An arginine on a helix near the target's C-terminus is the landmark of this site, a positive charge right beside a small hydrophobic patch. The target is a putative pterin-4-alpha-carbinolamine dehydratase, and the binder is a nanobody.

Target sequence: MMRLSETEITEELKKIEGWAIKDNKLHKEFQFDSFNQAFGFMTRAAMEIEKMNHHPEWFNVYNRITVDLTTHDAGGITNNDINLARILNSLV

Starting nanobody: QVQLVESGGGLVQAGGSLRLSCAASGFTVSNNDMHWYRQAPGKEREWVAAIFGRSGETHYADSVKGRFTISRDNAKNTVYLQMNSLKPEDTAVYYCNVLLPGRGISLGNYWGQGTQVTVSS

Numbering runs sequentially along each chain, not by an antibody scheme. Every structure here, and every gain, loss or tie, is a computed estimate rather than a measurement.

That arginine is Arg86. The nanobody's CDR3 lies against it and the neighbouring Ile87, Ser90 and Leu91, and reaches across to target Met47 and Glu48. CDR1, CDR2 and part of the framework meet a second stretch of the target, Lys14 to Glu17, where a helix runs into a loop. The starting nanobody is the first working design, and each mutant is compared with the working design of the moment.

## Leu99 to Asp

Changing Leu99 to Asp in CDR3 gives a much lower predicted affinity. The leucine rests against target Arg86, Ile87 and Ser90, whereas the mutant has no reliable binding pose. An acid near an arginine may look attractive, but it probably costs nonpolar contact and puts a charge where water is partly excluded.

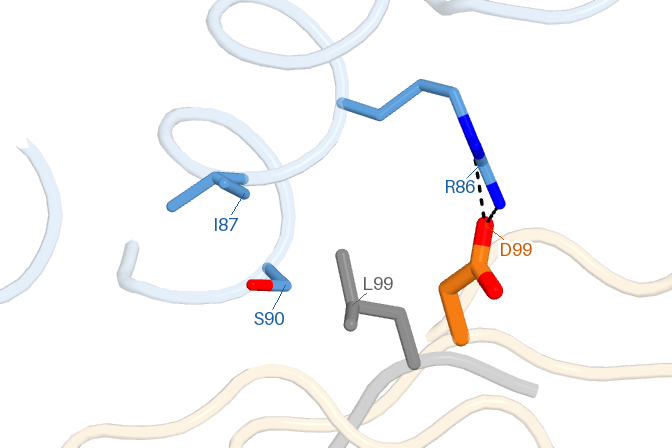
Leu99 to Asp, with the old side chain in gray, the new one in orange, and target Arg86, Ile87 and Ser90 in blue. Dashes in these pictures mark polar contacts in a single prediction; the text counts only contacts that most of the models share.

## Asp33 to Glu, Ile105 to Pro

Asp33 to Glu in CDR1, together with Ile105 to Pro in CDR3, is strongly disfavored by the calculation. Asp33 sits near the like-charged target Glu17, and Ile105 touches target Met47. Glutamate keeps the negative charge and proline restricts the loop, but with the mutant's placement uncertain, neither can be singled out.

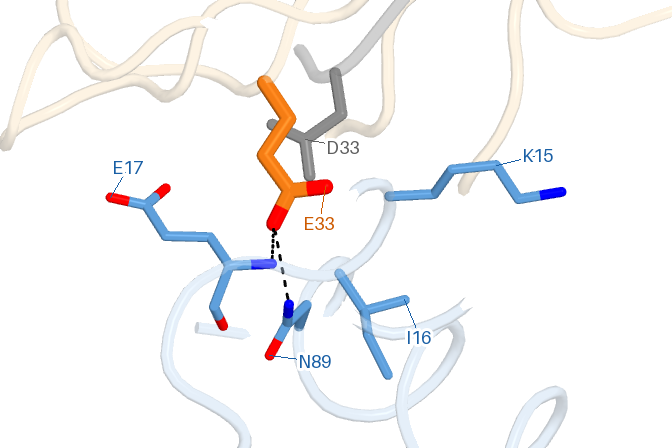
Asp33 to Glu, shown with target Lys15, Ile16, Glu17 and Asn89.

## Leu99 to Gln

The Leu99 to Gln mutant is predicted to bind far more weakly. No dependable complex emerges to replace leucine's fit against target Arg86, Ile87 and Ser90. Glutamine is neutral, so charge alone cannot explain the trouble at this position; losing a hydrophobic side chain is the likelier common cause.

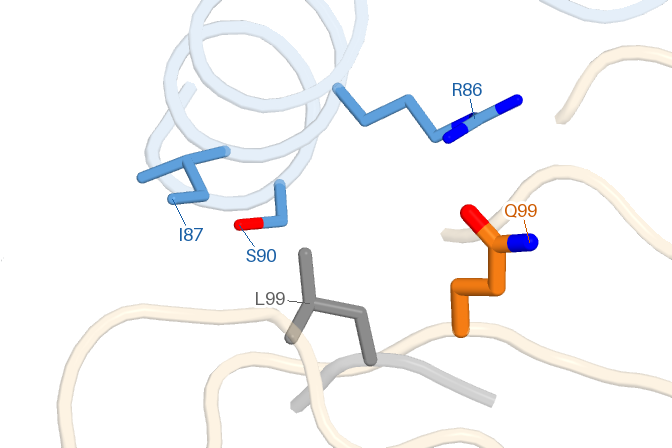
Leu99 to Gln beside target Arg86, Ile87 and Ser90.

## His35 to Glu

With His35 to Glu in CDR1, the nanobody scores far below the working design. The histidine lies against target Lys15 and Arg86, and the mutant cannot be placed with confidence. Both neighbours are positive, which suggests that the ring's fit matters more here than a complementary charge.

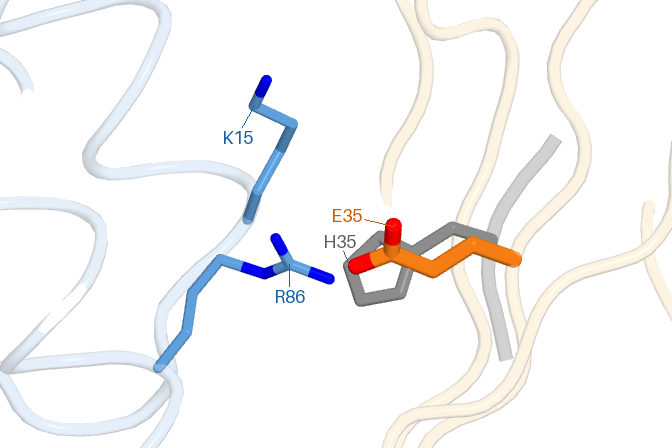
His35 to Glu, with target Lys15 and Arg86.

## Phe52 to Leu

Predicted affinity falls sharply when CDR2's Phe52 is changed to Leu. The ring spans target Lys15, Ile16 and Glu17 at the end of the helix, and without it the binding mode is uncertain. Leucine is still hydrophobic, so the missing ingredient may be a broad, flat surface.

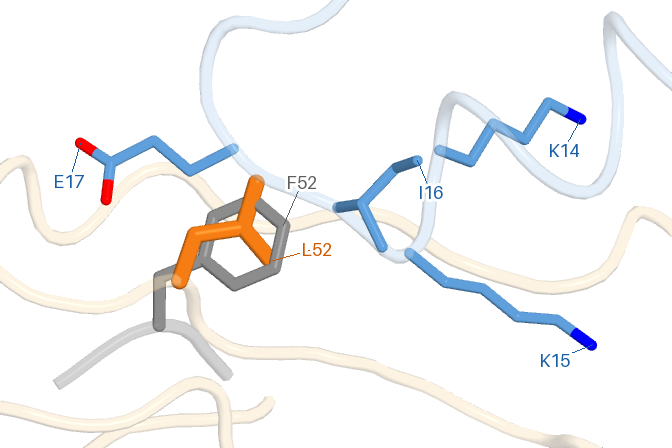
Phe52 to Leu alongside target Lys14, Lys15, Ile16 and Glu17.

## Leu99 to Asn

The calculation heavily disfavors Leu99 to Asn. The mutant has no trustworthy pose to compare with leucine's contacts on target Arg86, Ile87 and Ser90. Asparagine branches much as leucine does but is polar, strengthening the inference that this spot needs nonpolar surface.

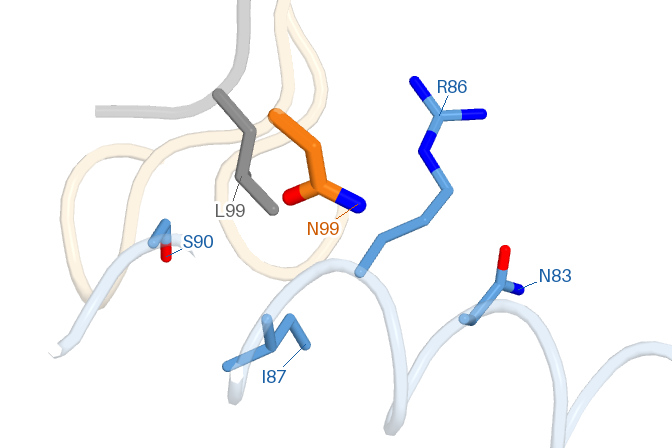
Leu99 to Asn among target Asn83, Arg86, Ile87 and Ser90.

## Phe52 to Lys, Ser55 to Glu

Combining Phe52 to Lys and Ser55 to Glu in CDR2 makes predicted binding much weaker. The pair removes the ring over target Lys15 to Glu17 and the hydroxyl that hydrogen bonds to Glu17. Lysine could in principle pair with that acid, while the new glutamate could repel it, but the modelled complex is too uncertain to tell.

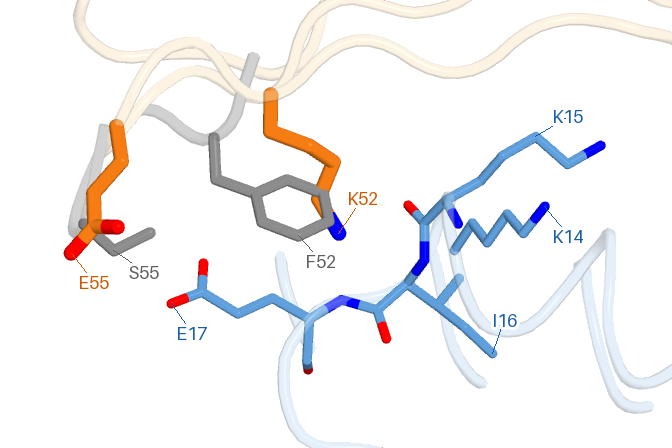
Phe52 to Lys and Ser55 to Glu, with target Lys14 through Glu17.

## Ile105 to Pro, Leu107 to Arg

The CDR3 mutant carrying Ile105 to Pro and Leu107 to Arg scores below the working design. Proline makes no consistent contact where isoleucine meets target Met47. Leu107 lies against target Glu48, Ile87 and Leu91, with a backbone hydrogen bond to Glu48, while arginine only grazes Glu48 and Leu91.

The whole loop seems to shift. Binder Asn97 loses its hydrogen bond to target Arg86, binder Leu99 leaves target Ile87, and binder Arg103 comes up against the like-charged target Arg44.

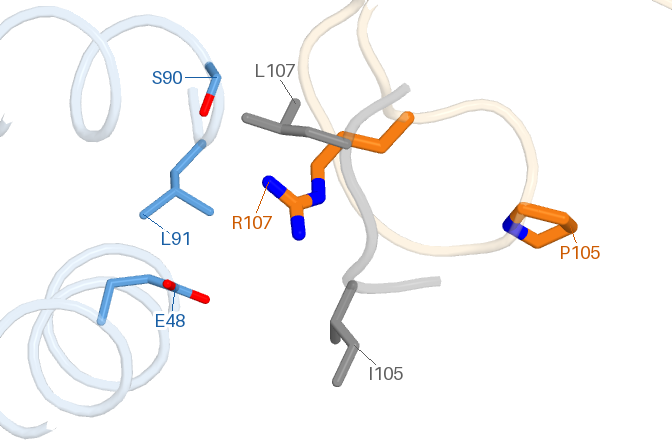
Leu107 to Arg and Ile105 to Pro, with the old binder overlaid on the new pose near target Glu48, Ser90 and Leu91.

## Phe52 to Met

Phe52 to Met leaves predicted affinity far lower. The ring's contact with target Lys15, Ile16 and Glu17 gives way to a poorly defined complex. A flexible hydrophobic chain apparently cannot stand in for the aromatic face either.

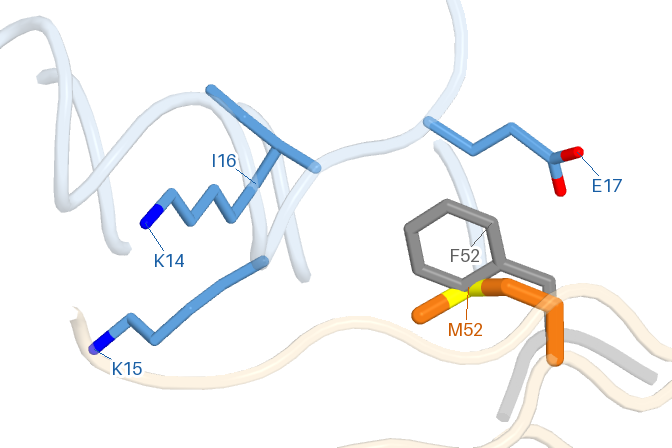
Phe52 to Met next to target Lys14, Lys15, Ile16 and Glu17.

## His59 to Arg

Mutating His59 to Arg in CDR2 yields a nanobody predicted to bind more tightly. Histidine simply leans on target Lys14; arginine keeps that contact and adds hydrogen bonds to the backbone of target Leu13 and Lys14. Carbonyls near a helix end are often available to a long, positive donor, which plausibly outweighs the lost backbone hydrogen bond from binder Tyr60 to Lys14. Arg59 joins the working design.

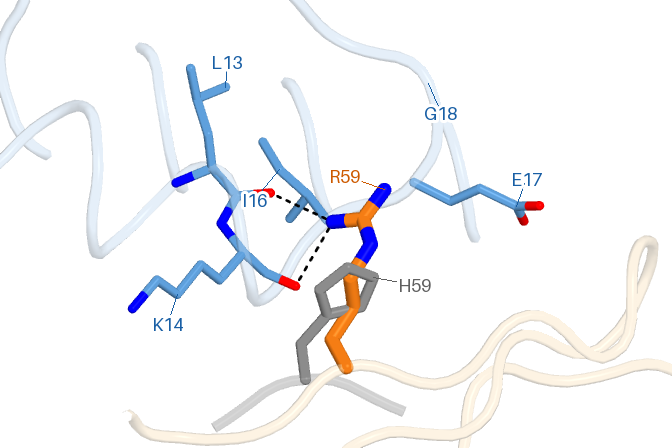
His59 to Arg, with target Leu13, Lys14, Ile16, Glu17 and Gly18.

## Asp33 to Glu, Arg59 to Ser

Asp33 to Glu paired with Arg59 to Ser is disfavored by the calculation. Glu33 is no longer close to target Glu17 but only brushes Lys15 and Arg86. Ser59 still hydrogen bonds to the backbone of target Lys14, yet loses the packing there and the bond to Leu13. Serine's short reach is a reasonable suspect, though the two mutations are not separated.

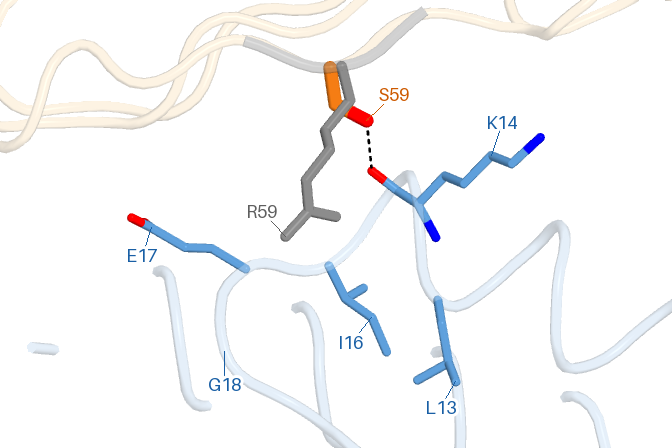
Arg59 to Ser near target Leu13, Lys14 and Ile16 through Gly18.

## His35 to Thr, Arg59 to Lys

Together, His35 to Thr and Arg59 to Lys score far below the working design. His35 contacts target Lys15 and Arg59 holds the backbone of target Leu13 and Lys14, but the mutant settles into no convincing arrangement. Threonine lacks the ring and lysine lacks arginine's spread of donors, so either or both could be responsible.

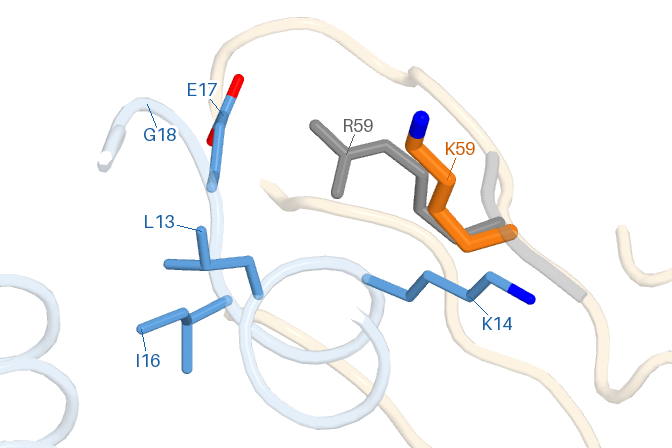
Arg59 to Lys, shown with target Leu13, Lys14 and Ile16 through Gly18.

## Leu107 to Ser

Predicted affinity is higher with Leu107 to Ser in CDR3. In the working design the leucine lies against target Glu48 and Ile87, and serine trades that packing for a hydrogen bond to Glu48. A small hydroxyl is probably a better neighbour for the carboxylate than a bulky hydrocarbon. Ser107 is carried forward.

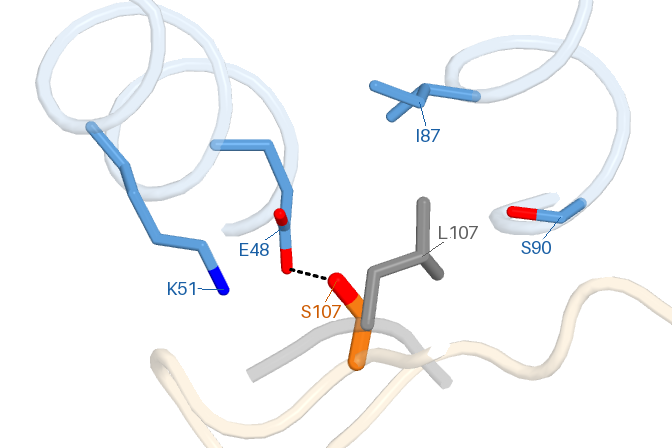
Leu107 to Ser beside target Glu48, Lys51, Ile87 and Ser90.

## Ile105 to Gly, Asn109 to Asp

The CDR3 pair Ile105 to Gly and Asn109 to Asp is favored by the calculation. Ile105 by now has no stable target contact, whereas Gly105 makes a backbone hydrogen bond to target Lys51, perhaps helped by its flexibility. Asp109 turns asparagine's glancing contact with target Arg86 into a salt bridge, while binder Asn97 loses its hydrogen bond to that arginine. The credit cannot be divided, and both mutations enter the working design.

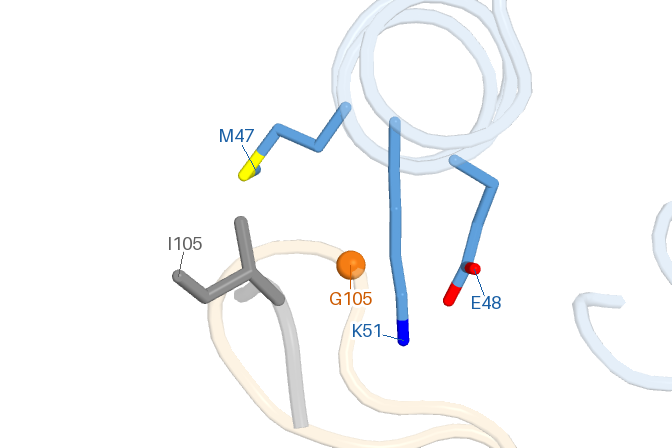
Ile105 to Gly, with target Met47, Glu48 and Lys51.

## Ser55 to Asn, Pro101 to Val

With Ser55 to Asn in CDR2 and Pro101 to Val in CDR3, the nanobody is predicted to bind more weakly. Proline touches only target Ser90; valine also reaches Glu48, Ile87 and Leu91 and makes a backbone hydrogen bond to Ser90. Binder Leu99 gains a backbone bond to Ser90 too, and binder Arg54 a salt bridge with target Glu17.

Against that, position 55 loses its hydrogen bond to Glu17, and binder Ser107 loses one to Glu48. Those losses may dominate, but the contacts alone do not explain the result.

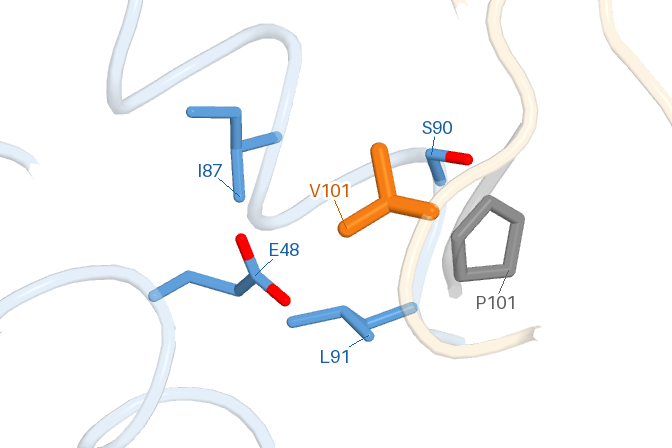
Pro101 to Val among target Glu48, Ile87, Ser90 and Leu91.

## Ser107 to Phe

Ser107 to Phe lowers predicted affinity. Serine now hydrogen bonds to target Glu48 through both its side chain and its backbone. Phenylalanine gives this up to lie on target Ile87, which binder Leu99 then stops touching. The ring appears to sacrifice polar bonds just to take over surface already covered.

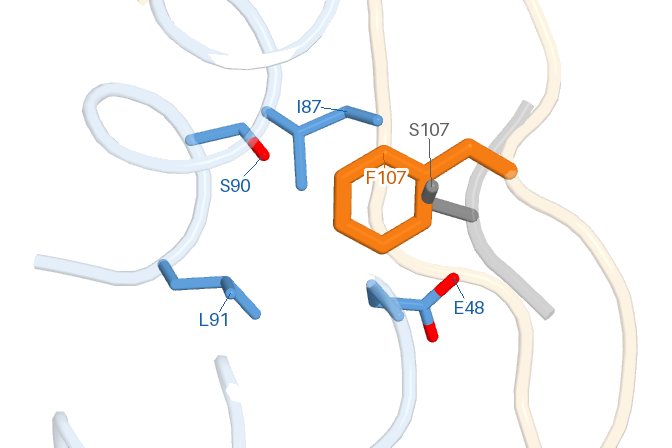
Ser107 to Phe near target Glu48, Ile87, Ser90 and Leu91.

## Phe52 to Leu in the current background

Repeated on the updated working design, Phe52 to Leu scores far below it. This time the contacts can be read: leucine retains target Glu17 but loses Lys15 and Ile16, supporting the idea that the ring's breadth matters. Elsewhere, binder Ser107 loses a hydrogen bond to target Glu48, and binder Lys65 approaches the like-charged target Lys14. A new bond from binder Arg59 to the Ile16 backbone and a contact from binder Pro101 to Glu48 evidently do not compensate.

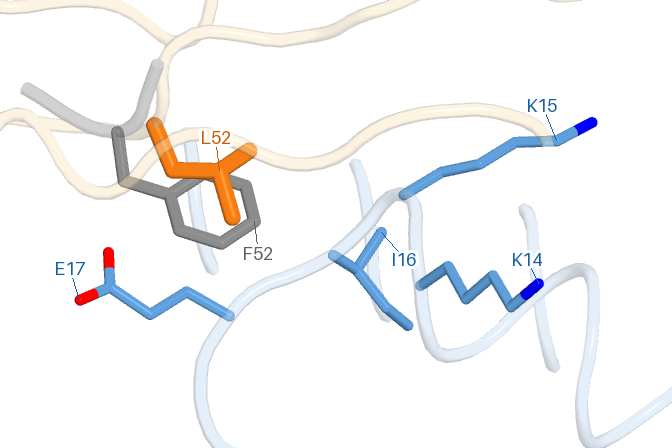
Phe52 to Leu, with target Lys14 through Glu17.

## Arg54 to His, Gly104 to Thr

Arg54 to His in CDR2 plus Gly104 to Thr in CDR3 leaves predicted affinity essentially unchanged. Arg54 skims target Val92, and histidine skims Val92 and Glu17. Position 104 makes only marginal contact with target Met47 in either form. Both positions seem peripheral, and neither mutation is kept.

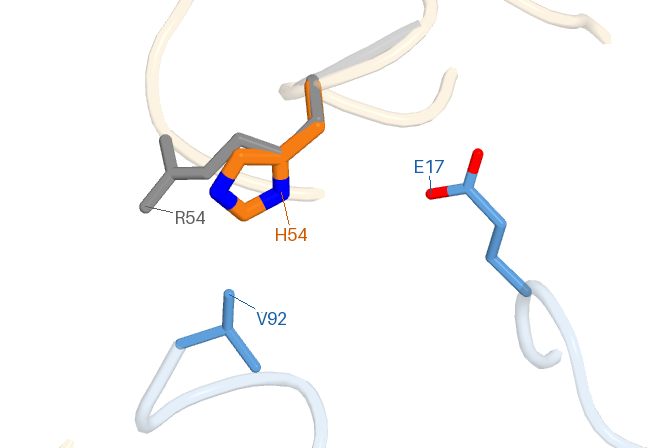
Arg54 to His beside target Glu17 and Val92.

## Gly104 to Asp

The Gly104 to Asp mutant scores about level with the working design. A faint contact with target Met47 becomes a faint one with target Lys51. The opposite charges form no salt bridge, which may be why little changes, and Gly104 stays.

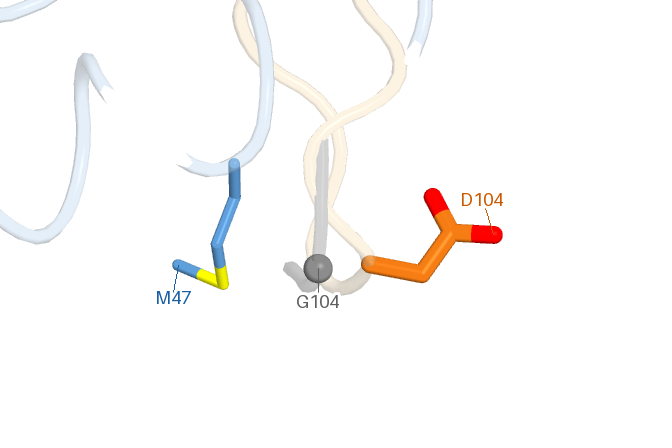
Gly104 to Asp, shown with target Met47.

## The resulting design and what the target wants

The best design overall carries His59 to Arg, Ile105 to Gly, Leu107 to Ser and Asn109 to Asp. It is predicted to bind much more tightly than the starting nanobody, and its interface is modelled with confidence.

Final nanobody: QVQLVESGGGLVQAGGSLRLSCAASGFTVSNNDMHWYRQAPGKEREWVAAIFGRSGETRYADSVKGRFTISRDNAKNTVYLQMNSLKPEDTAVYYCNVLLPGRGGSSGDYWGQGTQVTVSS

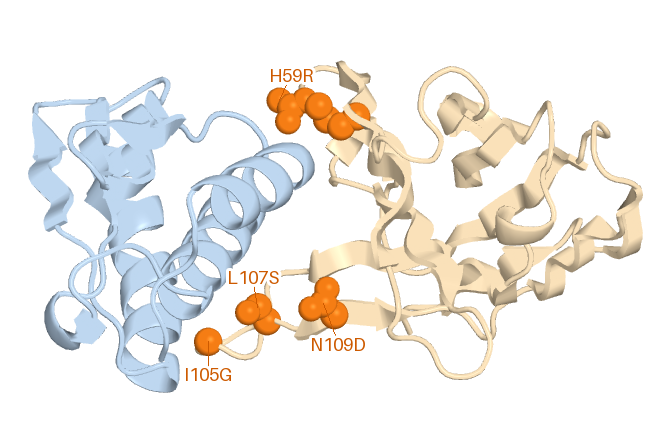
The final complex, with the target in pale blue, the binder in pale orange, and side chains that differ from the start as orange spheres.

The predictions favor keeping two nonpolar anchors on the binder: an aromatic ring at position 52 across target Lys15 to Glu17, and leucine at 99 against target Arg86, Ile87 and Ser90. Binder His35, on target Lys15, also looks worth preserving. Framework Trp47 covers target Lys14 and Lys15, and framework Asp62 pairs with Lys14, though neither is tested by mutation.

Around these anchors, the calculation prefers well-placed polar groups. Arginine at binder position 59 reaches the backbone at the end of the target's helix, and serine at 107 hydrogen bonds to target Glu48. Binder Gly105 and Asp109, facing target Lys51 and Arg86, are favored as a pair. Binder Ser55, bonded to target Glu17, is sensible to retain, although it is only ever changed alongside another residue. Positions 54 and 104 appear indifferent to the substitutions tried.

The predictions argue against polar side chains at 99, nonaromatic ones at 52 and bulk at 107. They also argue against adding an acid merely because a target lysine or arginine is nearby: at 35 and 99, where it replaces a side chain already packed against the target, it is strongly disfavored.